The target was an integrase core domain-containing protein from Halomonas, possibly a single domain of it.

Target sequence: MRPNLLWVADFTYVTTWSGFVYVAFVVDVYARCIVGWRVATSMKTALVLDALEQALGARKHRQGLIHHSDRGSQYLSTRYTERMADEGINAPVGTTGDS

Starting minibinder sequence: PPVPEEEMILRAPAKLKDGRTVEVIAVPDGDRAILELYIDDPDIPVGTETVPYEERGKVLMHILRHVIKLLNQ

Predicted complex (target, then binder):
């Protein structure tokens, strides 16, 4: 119900002449705003991590924050999960339902 | 409405279900374009990134549609 209670990380791409353009978002669901985003031409962990870092910089009061991600190996990476753990963020991954 | 072909700045505004506006703007920068994303605040973008100039319209529209989906749920 309040800001910084539920964030959703989302990842998409666009086909271009020279390959793909990738876009990562972090959305604050209850505030209905994008708190982080990044565009890149390669699909690396840095893409989603940069979007997360933008969100963390913009929102300092994150007590009880839950972070969901839709899909993508980037959100399962050690760098990403350790970054969230460092901030005490509860981070279930995806919508697979196995967790 | 169509963006003037010669003017180089592309704009794609939309309105969210909650009444806020979203706009993606592509500003030419040589052989690239700078994409700017605005949500409700017309003066401060959420962020900016570069894409190839010839792909700016396709990328701009994709970002706009995806942001609308994310924020309208």
């Amino acid at each position: 119900m309040r800001p910084n209670l539920l964030w959703v990380a989302d990842f998409t791409y666009v086909t271009t002449w020279s390959g793909f353009v990738y876009v990562a978002f972090v959305v604050d669901v209850y505030a209905r705003c994008i708190v982080g985003w990044r565009v890149a031409t390669s699909m690396k962990t840095a893409l989603v991590l940069d979007a997360l870092e933008q969100a963390l910089g913009a929102r300092k009061h994150r007590q009880g924050l839950i972070h969901h991600s839709d899909r993508g190996s980037q959100y399962l990476s050690t760098r990403y999960t350790e970054r969230m753990a460092d901030e005490g963020i509860n981070a279930p991954v995806g919508t697979t339902g196995d967790s | 409405p169509p963006v003037p072909e010669e003017e180089m700045i592309l704009r794609a505004p939309a309105k969210l279900k909650d009444g806020r506006t979203v706009e993606v703007i592509a500003v030419p920068d040589g052989d690239r374009a700078i994409l700017e994303l605005y949500i409700d605040d017309p003066d401060i973008p959420v962020g900016t990134e570069t894409v190839p100039y010839e792909e700016r319209g396709k990328v701009l529209m994709h970002i706009l549609r995806h942001v609308i989906k994310l924020l309208n749920q």

All structures and binding effects described here were predicted by computation, not measured in a laboratory.

The binder swap Glu49Lys weakened the modelled interaction and was not kept. Glu49, on the binder's fourth strand, had formed a salt bridge with target Arg38 and packed against target Val39. With lysine, no reliable bound arrangement emerged, plausibly because a positive charge now faced the arginine.

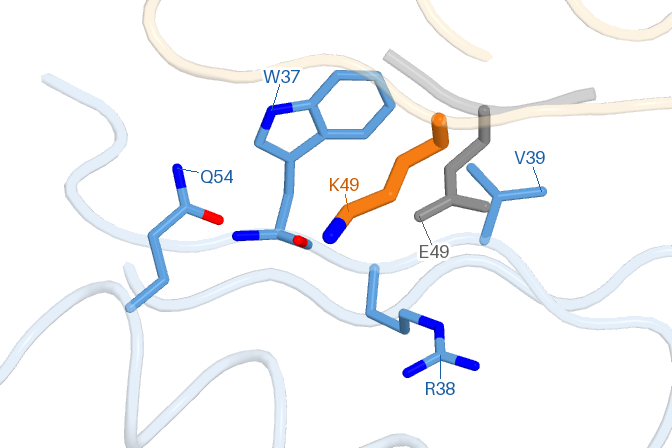
Glu49Lys beside target Trp37, Arg38 and Val39, with the old side chain gray, the new one orange and target residues blue. These views use one predicted model apiece and draw its polar contacts as dashes; the text follows the consensus of the predictions, so the two can differ.

With Glu55Leu, in the binder's second helix, the modelled interaction became much stronger, and this variant became the parent sequence. Glutamate had contacted target Thr16 and Trp17, hydrogen-bonding to the latter's backbone, whereas leucine touched only Thr16. Elsewhere, binder Asp18 gained a salt bridge to target Arg32, binder Glu49 a hydrogen bond to the target Val39 backbone, and binder Pro52 a contact with target Thr41, while binder His62 stopped packing against target Tyr13. An uncharged side chain may have let the whole binder settle better.

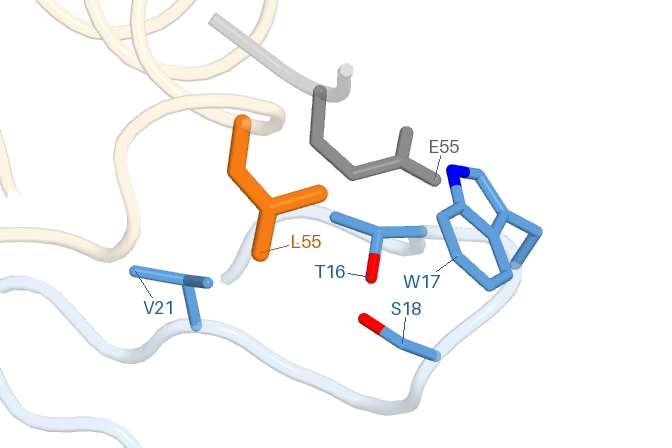
Glu55Leu near target Thr16, Trp17, Ser18 and Val21.

His62Thr, in the same helix, gave a weaker modelled interaction and was dropped. Histidine had hydrogen-bonded to target Thr12 and the backbone of target Tyr13. Threonine retained only the packing against target Val14, probably being too short to reach those polar partners. A new contact between binder Val51 and target Val39 did not compensate.

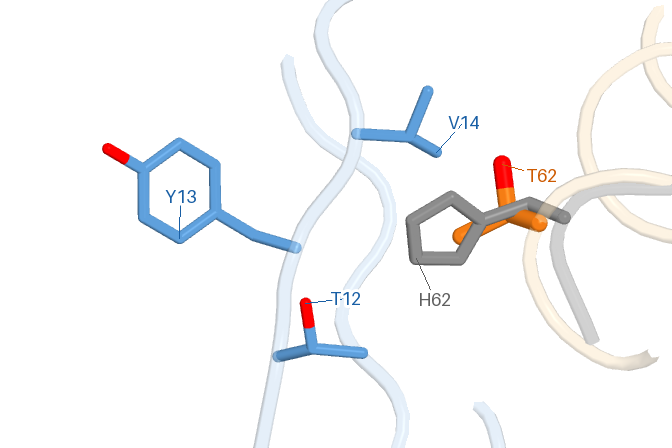
His62Thr near target Thr12, Tyr13 and Val14.

The modelled interaction also weakened with Leu70Glu, which was rejected. Near the end of the second helix, leucine had rested against target Asp10, Phe25 and Val27. Glutamate gave up that packing and placed a negative charge near Asp10, which also lost its hydrogen bond to binder His66. Repulsion and lost nonpolar contact were both likely costs.

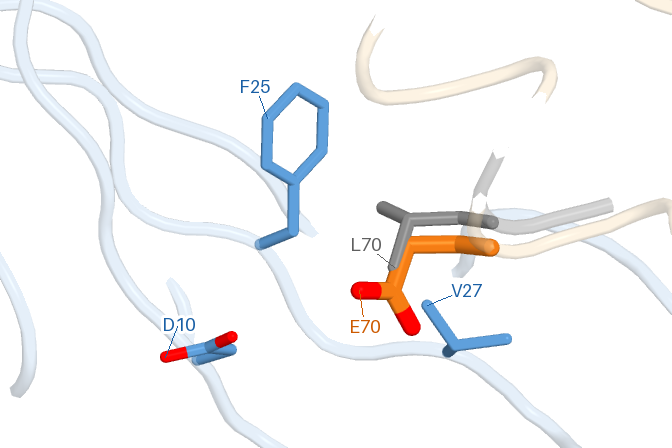
Leu70Glu beside target Asp10, Phe25 and Val27.

Leu70His likewise made the modelled interaction weaker, leaving the parent sequence unchanged. Histidine hydrogen-bonded to target Asp10 and still touched target Val27, but not Phe25. Binder Asp18 also lost its salt bridge, and binder Ile63 its contact with target Val23. The new hydrogen bond apparently could not make up for these losses.

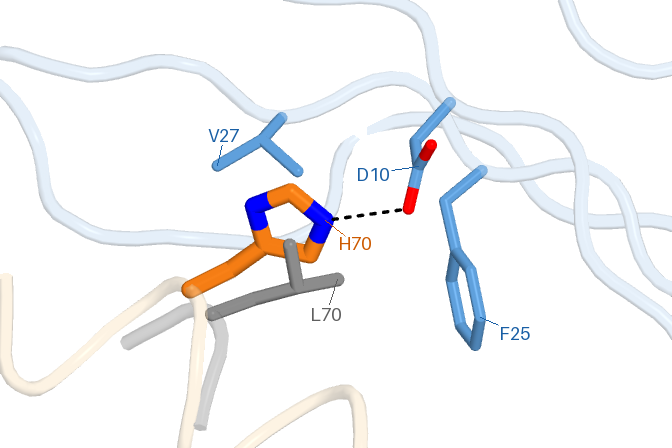
Leu70His beside target Asp10, Phe25 and Val27.

A variant combining Arg20Asp, Thr48Asp and Glu49Asp had a much weaker modelled interaction and was discarded. Arg20, on the binder's second strand, had packed against target Arg32 and hydrogen-bonded to its backbone, while binder Thr48 had only grazed target Trp37. The variant could not be placed with confidence. Shortening residues 20 and 49 may have broken their polar links, but the three effects could not be separated.

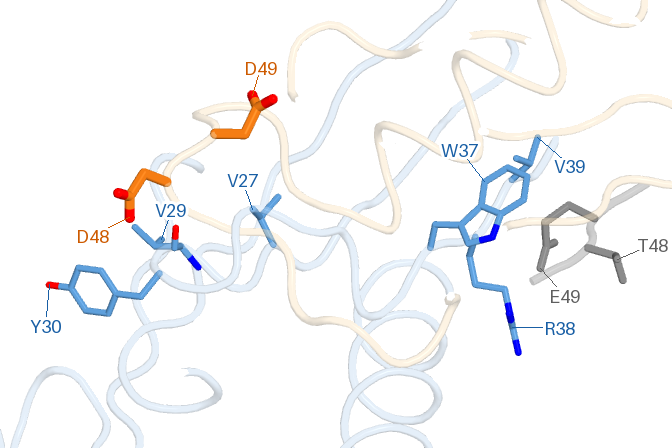
Glu49Asp and Thr48Asp, overlaid on the parent's pose, near target Trp37, Arg38 and Val39.

Ile39Arg sharply weakened the modelled interaction and was not retained. Isoleucine, on the binder's third strand, had packed against target Ile34. Arginine yielded no dependable complex, suggesting that this nonpolar contact could not accommodate a long, charged side chain.

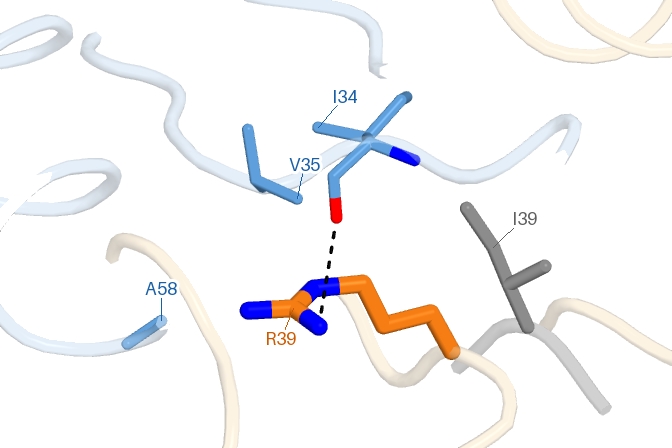
Ile39Arg near target Ile34, Val35 and Ala58.

Together, Gly47Phe, Glu49Trp and His62Thr left the modelled interaction far weaker, so the parent sequence stood. Binder Gly47 had lain at the fringe of target Trp37 and Gln54. The variant, whose position on the target was uncertain, added two bulky rings to the fourth strand, removed the acid facing target Arg38 and repeated a swap that was unfavorable alone. Any of these could have contributed.

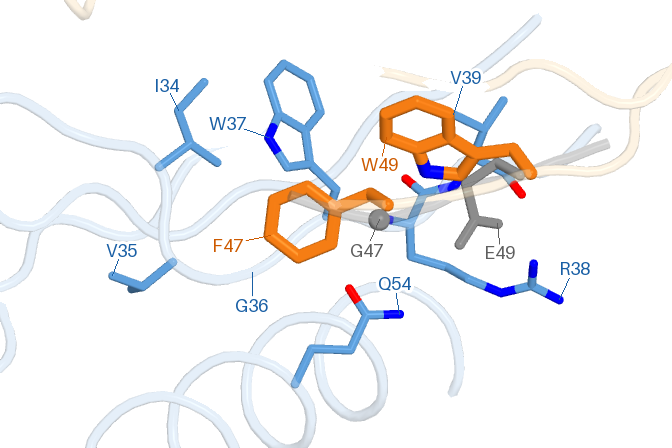
Glu49Trp and Gly47Phe near target Trp37, Arg38, Val39 and Gln54.

Lys58Glu left the modelled interaction essentially unchanged and was not adopted. Lysine, in the binder's second helix, had packed against target Val14 and hydrogen-bonded to the backbone of target Thr15. Glutamate touched target Thr16 instead, and binder His62 regained its packing against target Tyr13. Neither charge appeared to be preferred here.

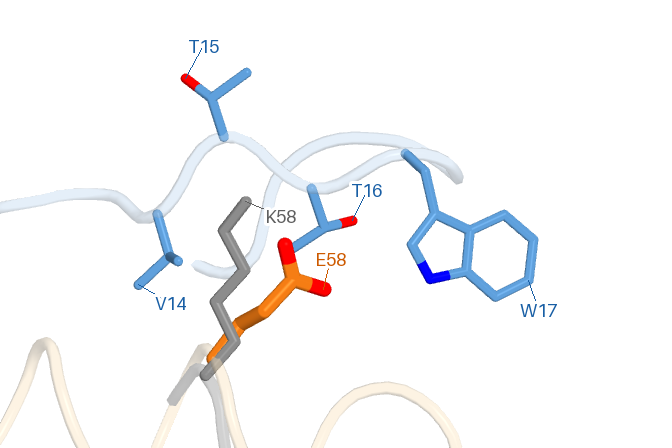
Lys58Glu beside target Val14, Thr15, Thr16 and Trp17.

With Arg20Tyr, Val51Gln and Glu54Lys, the modelled interaction grew much weaker, and all three were set aside. Binder Val51 had only brushed target Val39, and binder Glu54 had packed against target Trp17. No convincing bound structure resulted. Losing the hydrogen bond from binder Arg20 to the target backbone was one possible cause, though this variant did not isolate it.

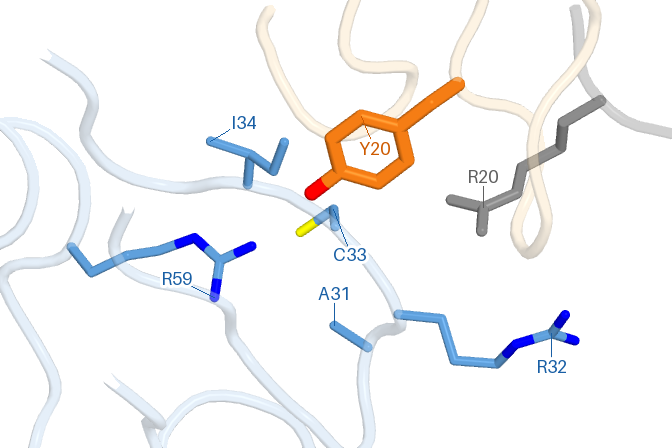
Arg20Tyr, overlaid on the parent's pose, near target Ala31, Arg32 and Cys33.

Leu35Asp produced a far weaker modelled interaction and was rejected. Leucine, on the binder's third strand, had made only marginal contact with target Trp37, too little to explain why the variant lacked a reliable placement. Aspartate is poorly suited to strands and may have disturbed the binder's own fold.

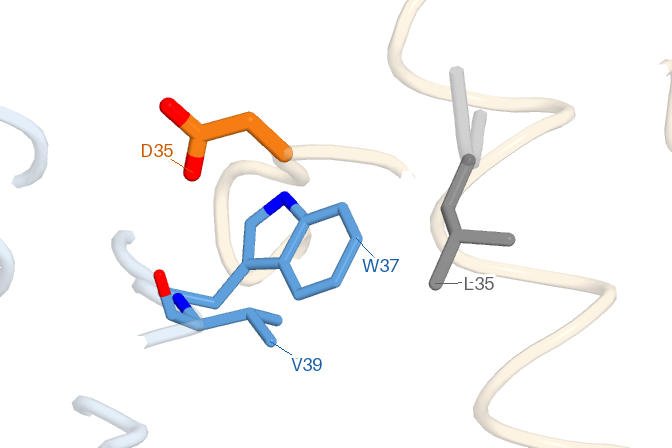
Leu35Asp, overlaid on the parent's pose, near target Trp37 and Val39.

The combination of Glu49Met, Glu54Tyr and His66Ser greatly weakened the modelled interaction and was dropped. His66, in the binder's second helix, had hydrogen-bonded to target Asp10 and packed against target Thr12 and Phe25. Serine offered much less reach, methionine could not form a salt bridge with target Arg38, and tyrosine changed the contact facing target Trp17. The complex was poorly defined, and no single swap could be blamed.

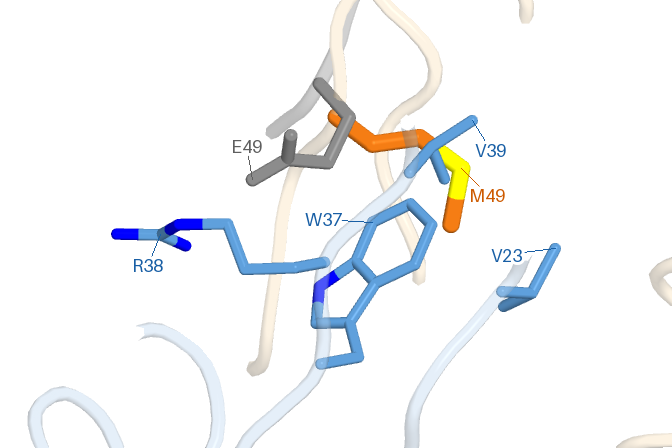
Glu49Met, overlaid on the parent's pose, near target Trp37, Arg38 and Val39.

Arg20His alone made the modelled interaction much weaker and was not kept. Although binder Arg20 had sat near the like charge of target Arg32, replacing it left no trustworthy arrangement. Its long side chain, able to pack against Arg32 and reach that residue's backbone, apparently mattered more than the repulsion.

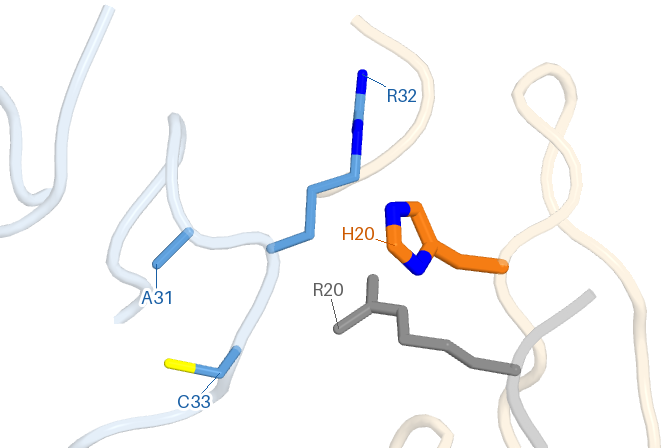
Arg20His beside target Ala31, Arg32 and Cys33.

A much weaker modelled interaction followed Leu35Lys, Leu37Ile and His66Asn, and the parent sequence was retained. The swaps introduced a charge at binder position 35, reshaped the side chain packed against target Trp37, and removed the ring lying against target Thr12 and Phe25. No bound position was predicted with confidence, and their individual effects remained unresolved.

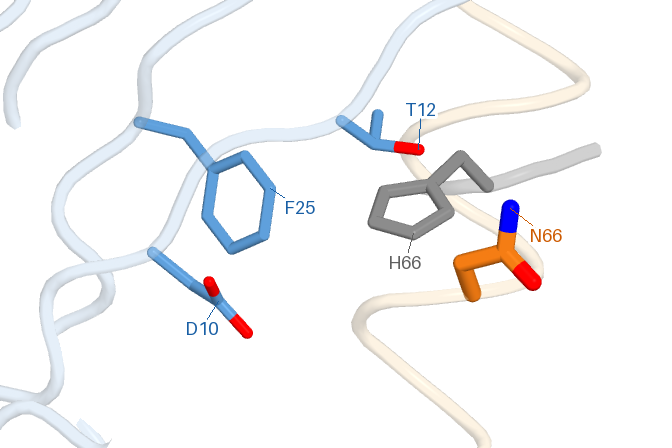
His66Asn beside target Asp10, Thr12 and Phe25.

Val46Ile strengthened the modelled interaction and entered the parent sequence. Like valine, isoleucine on the binder's fourth strand packed against target Ile34 and Trp37, but the backbone hydrogen bond moved from target Gln54 to Trp37. Binder His66 also regained packing against target Asp10. The slightly larger side chain may have improved the fit while preserving the branched shape that suits strands.

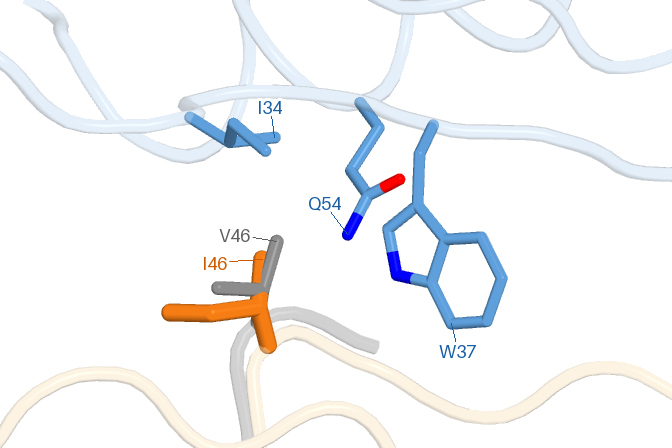
Val46Ile beside target Ile34, Trp37 and Gln54.

With Glu54Arg, Lys69Arg and Leu70Tyr, all in the binder's second helix, the modelled interaction became stronger, and the three were carried forward. Arg69 formed a salt bridge with target Asp10, where lysine had made no lasting contact. Tyr70 hydrogen-bonded to Asp10 and, unlike histidine earlier, preserved packing against both target Phe25 and Val27. Arg54 lost the contact with target Trp17. Binder His62 replaced Ile63 against target Val23, and binder Ile46 no longer touched target Ile34. Better pairing with Asp10 was a plausible explanation, but no swap could be credited individually.

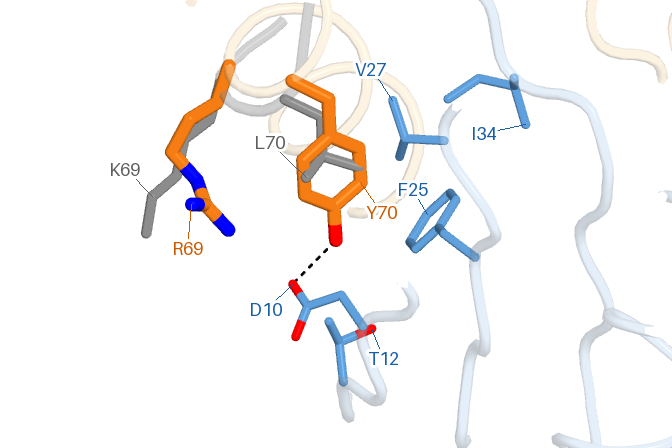
Leu70Tyr and Lys69Arg near target Asp10, Thr12, Phe25 and Val27.

The best design carried Val46Ile, Glu54Arg, Glu55Leu, Lys69Arg and Leu70Tyr. Its interface was confidently predicted, and its modelled interaction was much stronger than that of the starting minibinder.

Final sequence: PPVPEEEMILRAPAKLKDGRTVEVIAVPDGDRAILELYIDDPDIPIGTETVPYRLRGKVLMHILRHVIRYLNQ

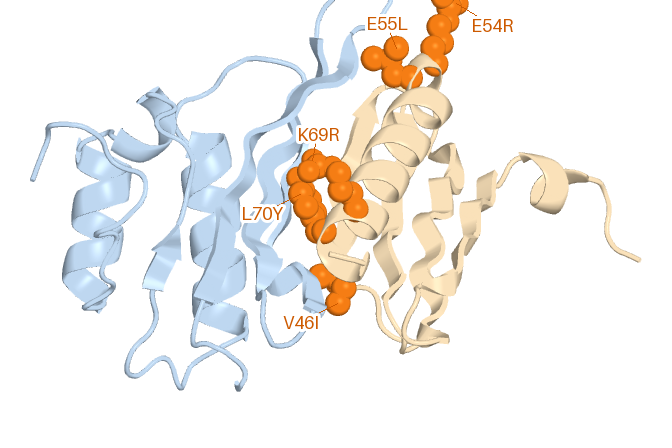
The final complex, with the target pale blue, the binder pale orange and the changed side chains as orange spheres.

Overall, the predictions favored nonpolar binder residues over the target's hydrophobic strand surface: Leu37, Ile39, Ile46, Val59, Ile63 and Val67 covered target Val21, Phe25, Ile34 and Trp37. At binder position 55, beside target Thr16, leucine was preferred to glutamate. The favored polar anchors were binder Arg20 at the target Arg32 backbone, binder Glu49 opposite target Arg38, and binder His62 at target Thr12. Around target Asp10 and Phe25, the best design retained His66 and combined a positive residue at 69 with an aromatic hydrogen-bond donor at 70. Binder position 58 tolerated either charge. The predictions argued against arginine at binder position 39, aspartate at 35, a positive charge at 49, shorter side chains at 20 and 62, and residues at 70 that repelled target Asp10 or gave up contact with target Phe25.